Interviewer: The target is a PqqD family protein from Hyphomicrobiales: MSVGEDFANSVYSLSEQTSLQALGEDEGGVLLKLESGEIYTINDTACAFLANLDGHRNVRDCIGPILADFDVDEATLLSDLEELVVELEAESLVTKS

The starting design is a 78-residue minibinder: NKKPFKKMGINLVIKIPEEIYEAYRKGVDPEILEKLISKHAEYAAEKIKEVLGLTDEQAEKAKEKLFEIIVEILKYKQ

Here is the predicted structure of the unmutated complex.
């Protein structure tokens, strides 16, 4: 199955004790892991994606605003997002529904 | 106009030094605690500036937010 298809149909949310804090428009953000006190930095595109997660819509349904705002095609975005989500899952910052 | 796309990932992980947790738990002079937190927030803001390519003005705003974030974490872990 293609990387984008399986991943694009998956549903994610921020982990329960993880808080997303934008630093400002085009400035990226941080993810706070409250239980550990760790602060994870992410760039503006990642921040925009994570802000769209609601635990109900799949990835494909969350990326429309990102495709509209950032100079990237869907295939490239989905590939990079899958890599990001693997990294975030490894730190327990996001969960798959 | 579309914004430039950059590869995503975790760029930096920042941890609060144990010294600050100890100062908070021991209830040291609030002015001393504030200075410890402010120093760490400044350090963190400079690292974030380097990693995310922020301007000096953006880093100053990030420092203020990080100060508040550190305080929130300390109160949570109380």
């Amino acid at each position: 199955m293609s990387v984008g298809e399986d991943f694009a149909n998956s549903v994610y949310s921020l982990s329960e004790q993880t808080s997303l804090q934008a630093l400002g428009e085009d400035e990226g953000g941080v993810l706070l892991k409250l239980e550990s006190g760790e602060i994870y930095t992410i760039n503006d595109t990642a921040c925009a994606f994570l802000a769209n997660l609601d635990g109900h819509r799949n990835v494909r349904d969350c990326i429309g605003p990102i495709l509209a705002d950032f100079d990237v095609d869907e295939a490239t975005l989905l590939s990079d997002l899958e890599e990001l989500v693997v990294e975030l899952e490894a730190e327990s910052l996001v969960t798959k529904s | 106009n579309k914004k430039p796309f950059k590869k995503m990932g975790i760029n930096l992980v920042i941890k609060i030094p144990e010294e600050i947790y100890e100062a908070y738990r021991k209830g040291v002079d609030p002015e001393i605690l504030e200075k410890l937190i402010s120093k760490h927030a400044e350090y963190a803001a400079e690292k974030i500036k380097e990693v995310l390519g922020l301007t000096d003005e953006q880093a100053e705003k990030a420092k203020e937010k990080l100060f508040e974030i550190i305080v929130e974490i300390l109160k949570y872990k109380q």

Where do they meet?

Designer: The binder's first strand pairs with the target's strand at Ile39 and Thr41. Its N-terminal loop lies across the target's helices, near Thr45, Asp80 and Leu84, and its third helix covers the target's Gln21 and Leu32. All structures and outcomes here are model predictions, untested by experiment.

Interviewer: Is isoleucine 48 to valine, in the binder's second helix, an upgrade?

Designer: Yes, a predicted upgrade, and it becomes the parent. Ile48 rests against the target's Thr41, while the shorter valine only grazes it. The binder's Leu12 trades its Thr41 contacts for the target's Glu38, and its Ile10 gains the target's Ile42 and Glu91. Less bulk may let the strand settle differently.

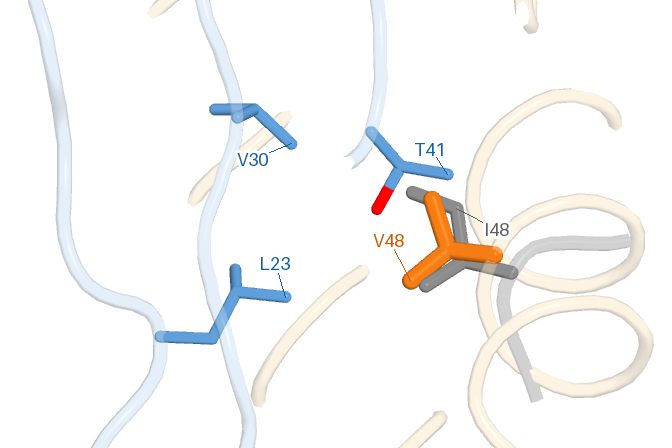
Isoleucine 48 to valine, with the old side chain gray, the new one orange and the target's Leu23, Val30 and Thr41 blue. In every panel, a dashed line is a polar contact in that particular model; the text counts only contacts that most of the models share.

Interviewer: How do leucine 12 to alanine and isoleucine 16 to alanine affect the bound state?

Designer: It is predicted to be greatly destabilised. On the strand, Ala12 keeps the target's Tyr40 but loses Glu38. In the following loop, Ala16 loses the backbone hydrogen bond and most of the packing with the target's Gly37. Either truncation could be responsible.

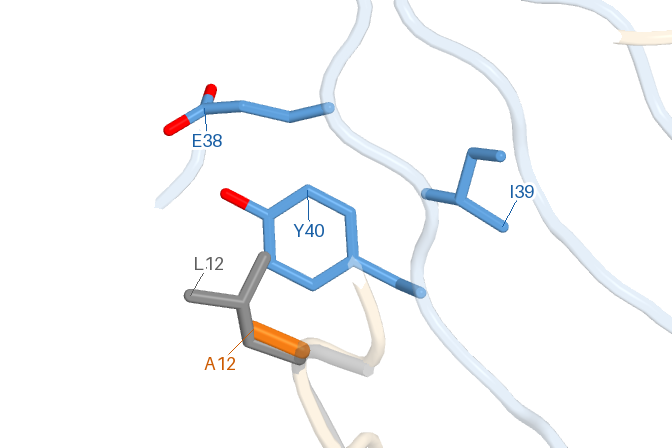
Leucine 12 to alanine, beside the target's Glu38, Ile39 and Tyr40.

Interviewer: Does isoleucine 16 to tyrosine make a better binder?

Designer: No, a worse one in the model. Both residues pack and hydrogen-bond with the target's Gly37, so the contacts don't explain it. The ring may be an awkward fit.

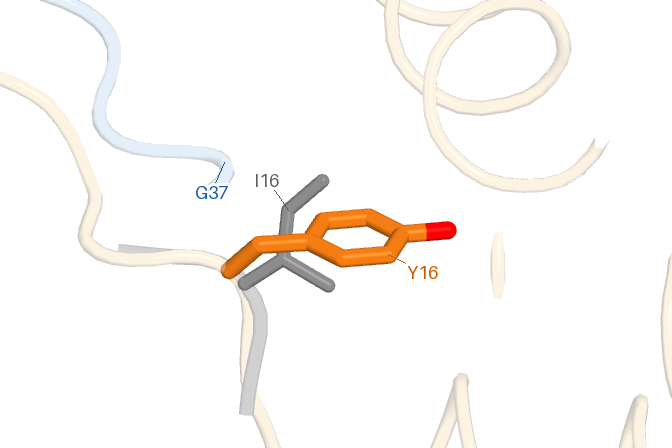
Isoleucine 16 to tyrosine, beside the target's Gly37.

Interviewer: State how lysine 15 to methionine with isoleucine 16 to valine alters the interaction.

Designer: The predicted interaction is essentially unaltered. Methionine lies against the target's Glu38 as lysine does, and valine keeps both contacts with the target's Gly37. Position 15 seems not to need a positive charge.

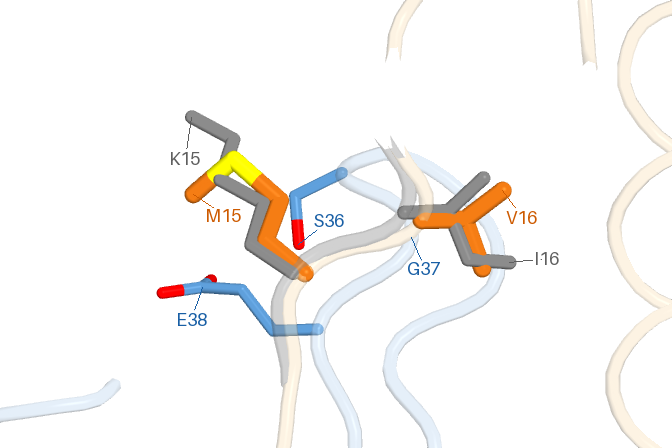
Lysine 15 to methionine and isoleucine 16 to valine, near the target's Ser36, Gly37 and Glu38.

Interviewer: Is glycine 9 to lysine with isoleucine 16 to asparagine an upgrade?

Designer: No, a large predicted downgrade. Loop position 9 only brushes the target either way, but its neighbour Ile10 loses a backbone hydrogen bond to the target's Glu87. Polar Asn16 lets go of the target's Gly37. Losing glycine's flexibility or isoleucine's packing could each hurt.

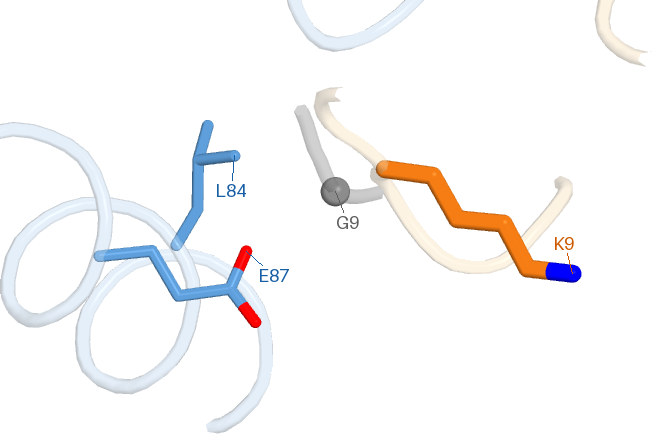
Glycine 9 to lysine, near the target's Leu84 and Glu87.

Interviewer: How would you characterise the bound state with phenylalanine 5 to asparagine and asparagine 11 to threonine?

Designer: About as stable, by prediction. In the loop, Asn5 replaces some of the ring's packing with hydrogen bonds to the target's Thr45 and Asp80, which may compensate. Thr11 keeps the strand's backbone bond to the target's Thr41.

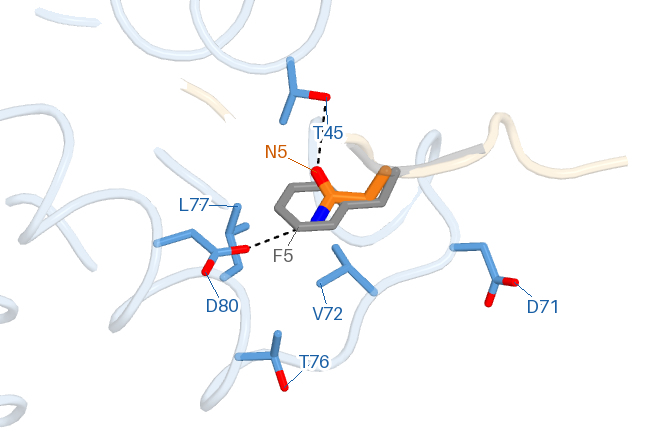
Phenylalanine 5 to asparagine, near the target's Thr45, Val72, Leu77 and Asp80.

Interviewer: Does glutamate 72 to lysine make the binder better?

Designer: No, it's expected to be no different. Either side chain, on the third helix, only skims the target around Gln21, which probably makes its charge unimportant.

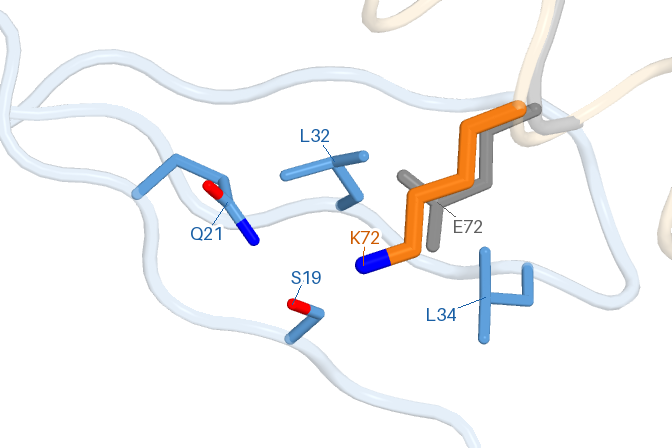
Glutamate 72 to lysine, near the target's Ser19, Gln21 and Leu34.

Interviewer: What does leucine 52 to phenylalanine do to the interaction?

Designer: The modelled interaction is sharply diminished. From the second helix, leucine touches the target's Asn43, and the ring adds Thr41 and Ile42. But the binder's Ile10 and Leu12 give up the contacts they gain with Val48 and return to their starting arrangement, which suggests crowding.

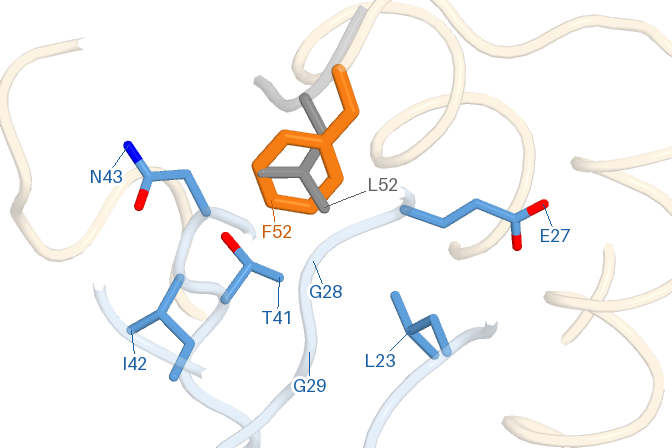
Leucine 52 to phenylalanine, beside the target's Thr41, Ile42 and Asn43.

Interviewer: Is proline 4 to serine with methionine 8 to leucine an upgrade?

Designer: No, more of a predicted sidegrade. Position 4 hardly reaches the target's Phe70 either way. Leu8 fills methionine's largely hydrophobic site at the target's Ala46, Leu81 and Leu84. The binder's Lys7 loses its salt bridges to the target's Asp80 and Glu83 at no evident net cost.

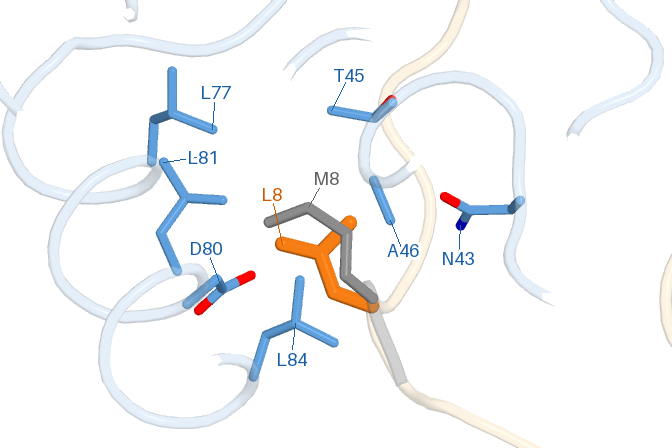
Methionine 8 to leucine, among the target's Thr45, Ala46, Leu81 and Leu84.

Interviewer: What is the impact of asparagine 11 to glutamine and lysine 15 to glutamate on the bound state?

Designer: It is computed to be strongly destabilised. Gln11 keeps the backbone bond to the target's Thr41, while Glu15 puts a negative charge beside the target's Glu38. Repulsion is the likely cause, though the mutant doesn't separate the changes.

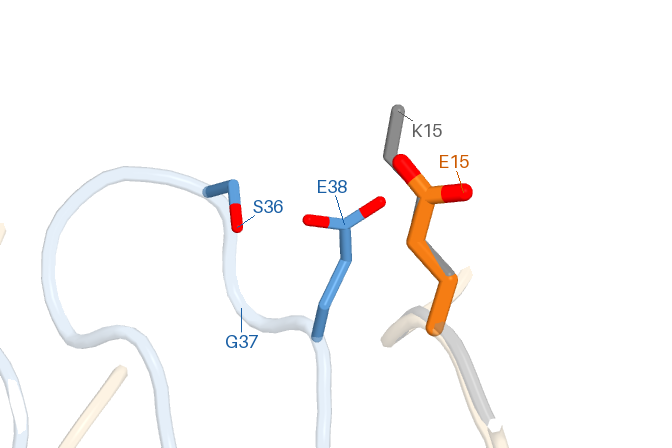
Lysine 15 to glutamate, beside the target's Glu38.

Interviewer: Does asparagine 1 to histidine give a better binder?

Designer: No, the prediction is much the same. Neither residue at this chain end holds a lasting contact with the target.

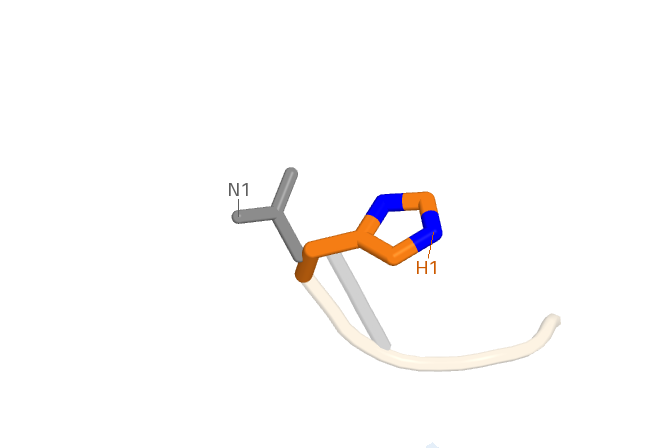
Asparagine 1 to histidine, with no target residue close enough to draw.

Interviewer: State how tyrosine 21 to isoleucine alters the interaction.

Designer: It leaves the predicted interaction about where it is. This first-helix tyrosine only brushes the target's Ser36 and Gly37, so little seems lost when isoleucine falls short of them.

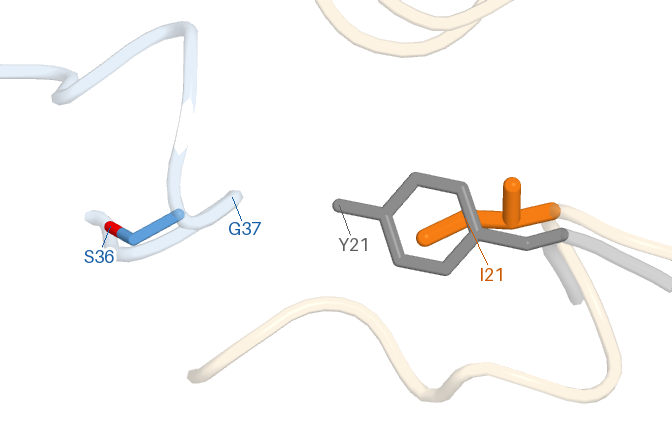
Tyrosine 21 to isoleucine, near the target's Ser36 and Gly37.

Interviewer: Is isoleucine 10 to leucine with asparagine 11 to tyrosine an upgrade?

Designer: Yes, a predicted upgrade, and this mutant is now the parent. Leu10 keeps the target's Tyr40, Leu88 and Glu91, exchanges Ile42 for Leu93, and loses the backbone bond to Glu87. Tyr11 still pairs with the target's Thr41. Leucine may fit the hydrophobic patch better, or tyrosine may favor the strand conformation; neither can claim the credit alone.

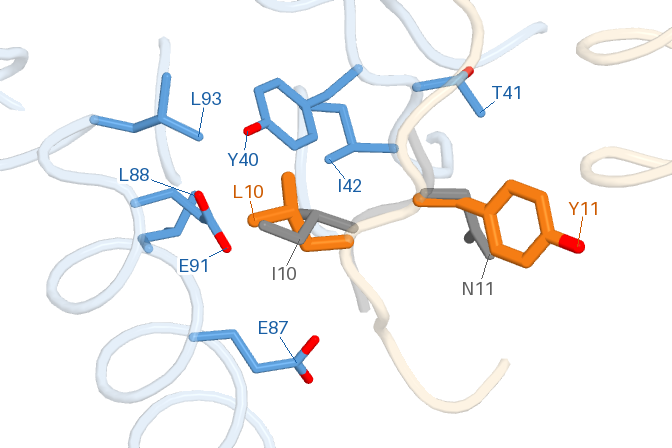
Isoleucine 10 to leucine and asparagine 11 to tyrosine, near the target's Tyr40, Thr41, Leu88 and Leu93.

Interviewer: How do lysine 7 to leucine and tyrosine 21 to phenylalanine affect the bound state?

Designer: It is destabilised in the model. Leu7 abandons lysine's salt bridges and backbone bond, and takes over the site at the target's Thr45, Ala46 and Asp80 from the binder's Met8. Phe21 stays peripheral. The loop appears to slip out of register, though both changes may contribute.

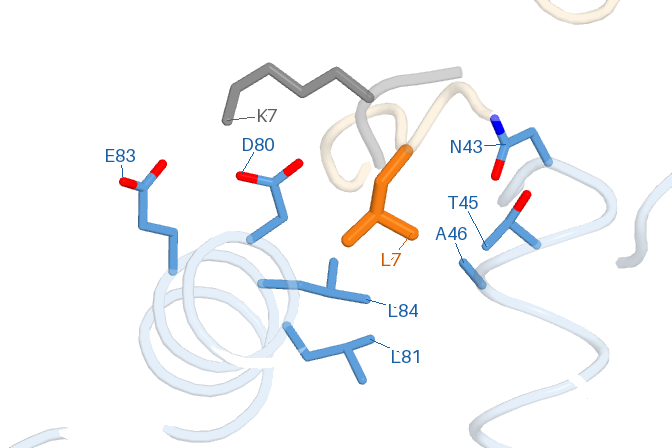
Lysine 7 to leucine, near the target's Thr45, Ala46, Asp80 and Glu83.

Interviewer: Does leucine 12 to arginine make a better binder?

Designer: No, it's predicted to be no different. Arginine still packs on the target's Tyr40 and adds salt bridges to Glu38 and Glu91. Exposed charge pairs compete with water, which may limit their value.

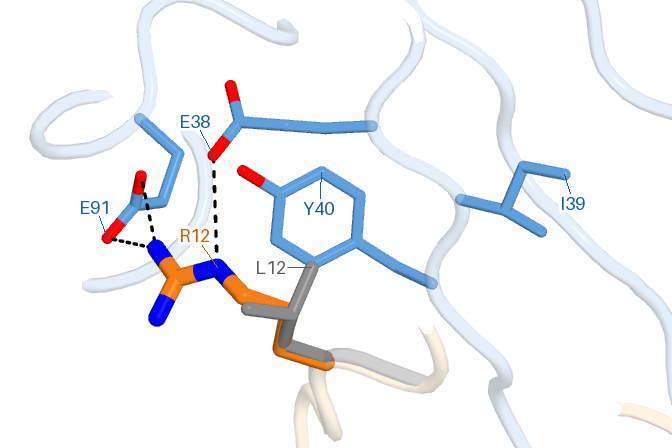
Leucine 12 to arginine, beside the target's Glu38, Tyr40 and Glu91.

Interviewer: How does lysine 2 to alanine alter the interaction?

Designer: It is expected to stay about the same. Alanine loses the hydrogen bond to the target's Leu67 backbone and the contact with Asp69, but keeps Phe70 and Asp71. The long side chain looks dispensable.

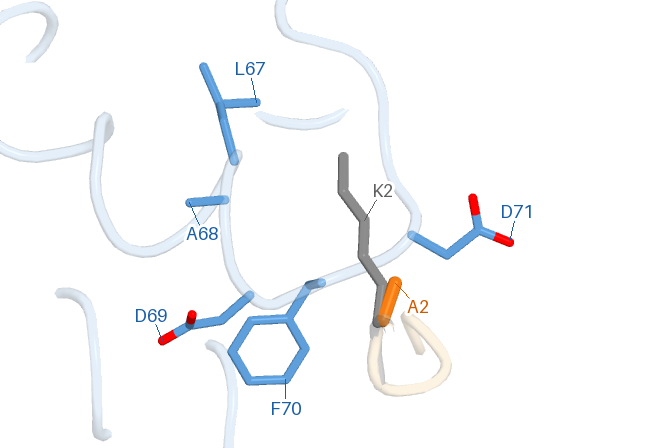
Lysine 2 to alanine, near the target's Leu67, Asp69, Phe70 and Asp71.

Interviewer: Is lysine 7 to phenylalanine with leucine 10 to phenylalanine an upgrade?

Designer: No, a predicted downgrade. Phe7 keeps the backbone bond to the target's Asn43 but cannot form salt bridges. Phe10 touches the same residues as leucine, while the binder's Val13 loses the target's Tyr40. Either ring could be at fault, and the Ser4/Leu8 mutant suggests that lost salt bridges alone aren't the explanation.

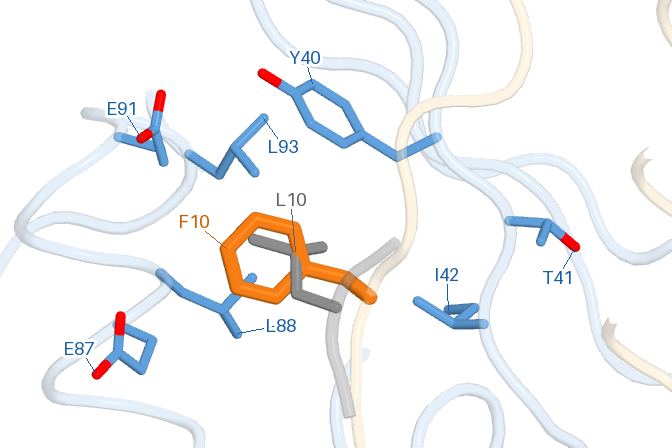
Leucine 10 to phenylalanine, among the target's Tyr40, Leu88 and Leu93.

Interviewer: How would you characterise the bound state with leucine 66 to proline?

Designer: Severely destabilised, by prediction, with no reliable placement of the binder. Leu66 only grazes the target's Val30 and Ile39, but proline lacks the backbone hydrogen a helix needs, so it probably disrupts the third helix.

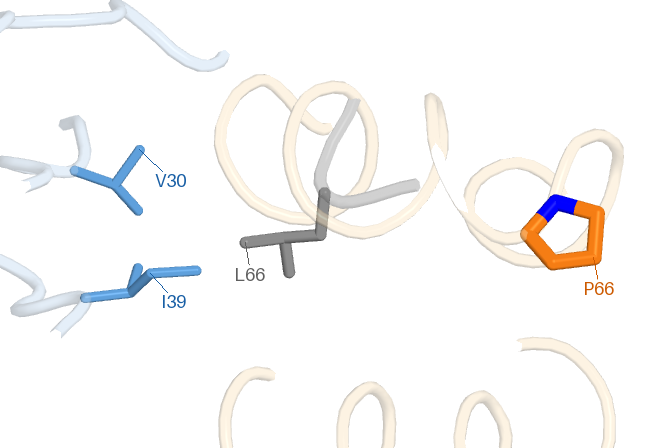
Leucine 66 to proline, laid onto the parent's pose near the target's Val30 and Ile39.

Interviewer: Does isoleucine 73 to threonine improve the binder?

Designer: No, it's much the same in the model. On the third helix, threonine keeps the target's Leu32 but loses Gly37 and Ile39. The binder's Ile16 picks up that Ile39 contact, perhaps compensating.

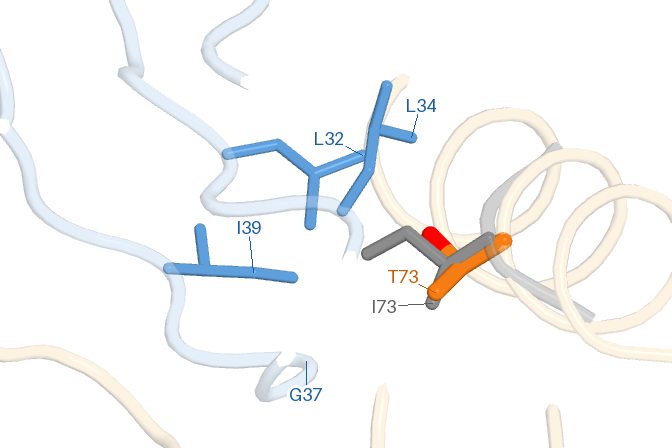
Isoleucine 73 to threonine, near the target's Leu32, Gly37 and Ile39.

Interviewer: Which design is best overall?

Designer: The parent carrying isoleucine 48 to valine, isoleucine 10 to leucine and asparagine 11 to tyrosine. It is predicted to be far better than the start, with a confidently modelled interface.

Its sequence is: NKKPFKKMGLYLVIKIPEEIYEAYRKGVDPEILEKLISKHAEYAAEKVKEVLGLTDEQAEKAKEKLFEIIVEILKYKQ

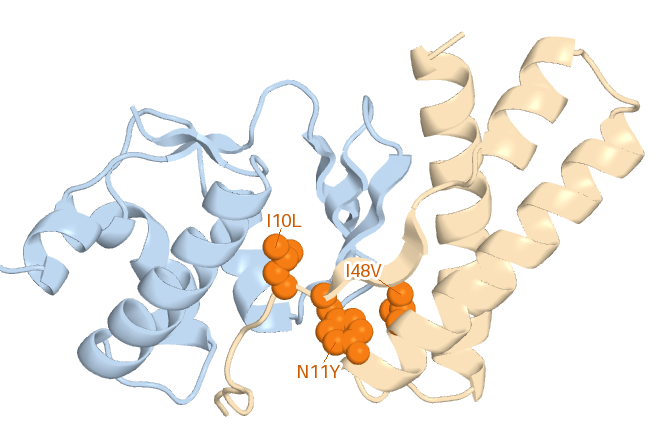
The final complex, with the target pale blue, the binder pale orange and the side chains that differ from the start as orange spheres.

Interviewer: What does this target want from a binder?

Designer: The predictions favor a strand paired with the target's Ile39 and Thr41, flanked by aliphatic anchors. On the binder, that means methionine or leucine at 8, leucine at 10 alongside Tyr11, and isoleucine or valine at 16. They also favor a long side chain at 12, lysine at 7, modest bulk at 48 and 52, and an intact third helix bringing Ile69 onto the target's Leu32 and Ile39. Positions 1, 2, 21 and 72 appear tolerant.

Avoid phenylalanine at 52, tyrosine at 16 and proline at 66. On the less certain evidence of paired changes, also avoid glutamate at 15, hydrophobic residues at 7, lysine at 9, and alanine or asparagine at 16.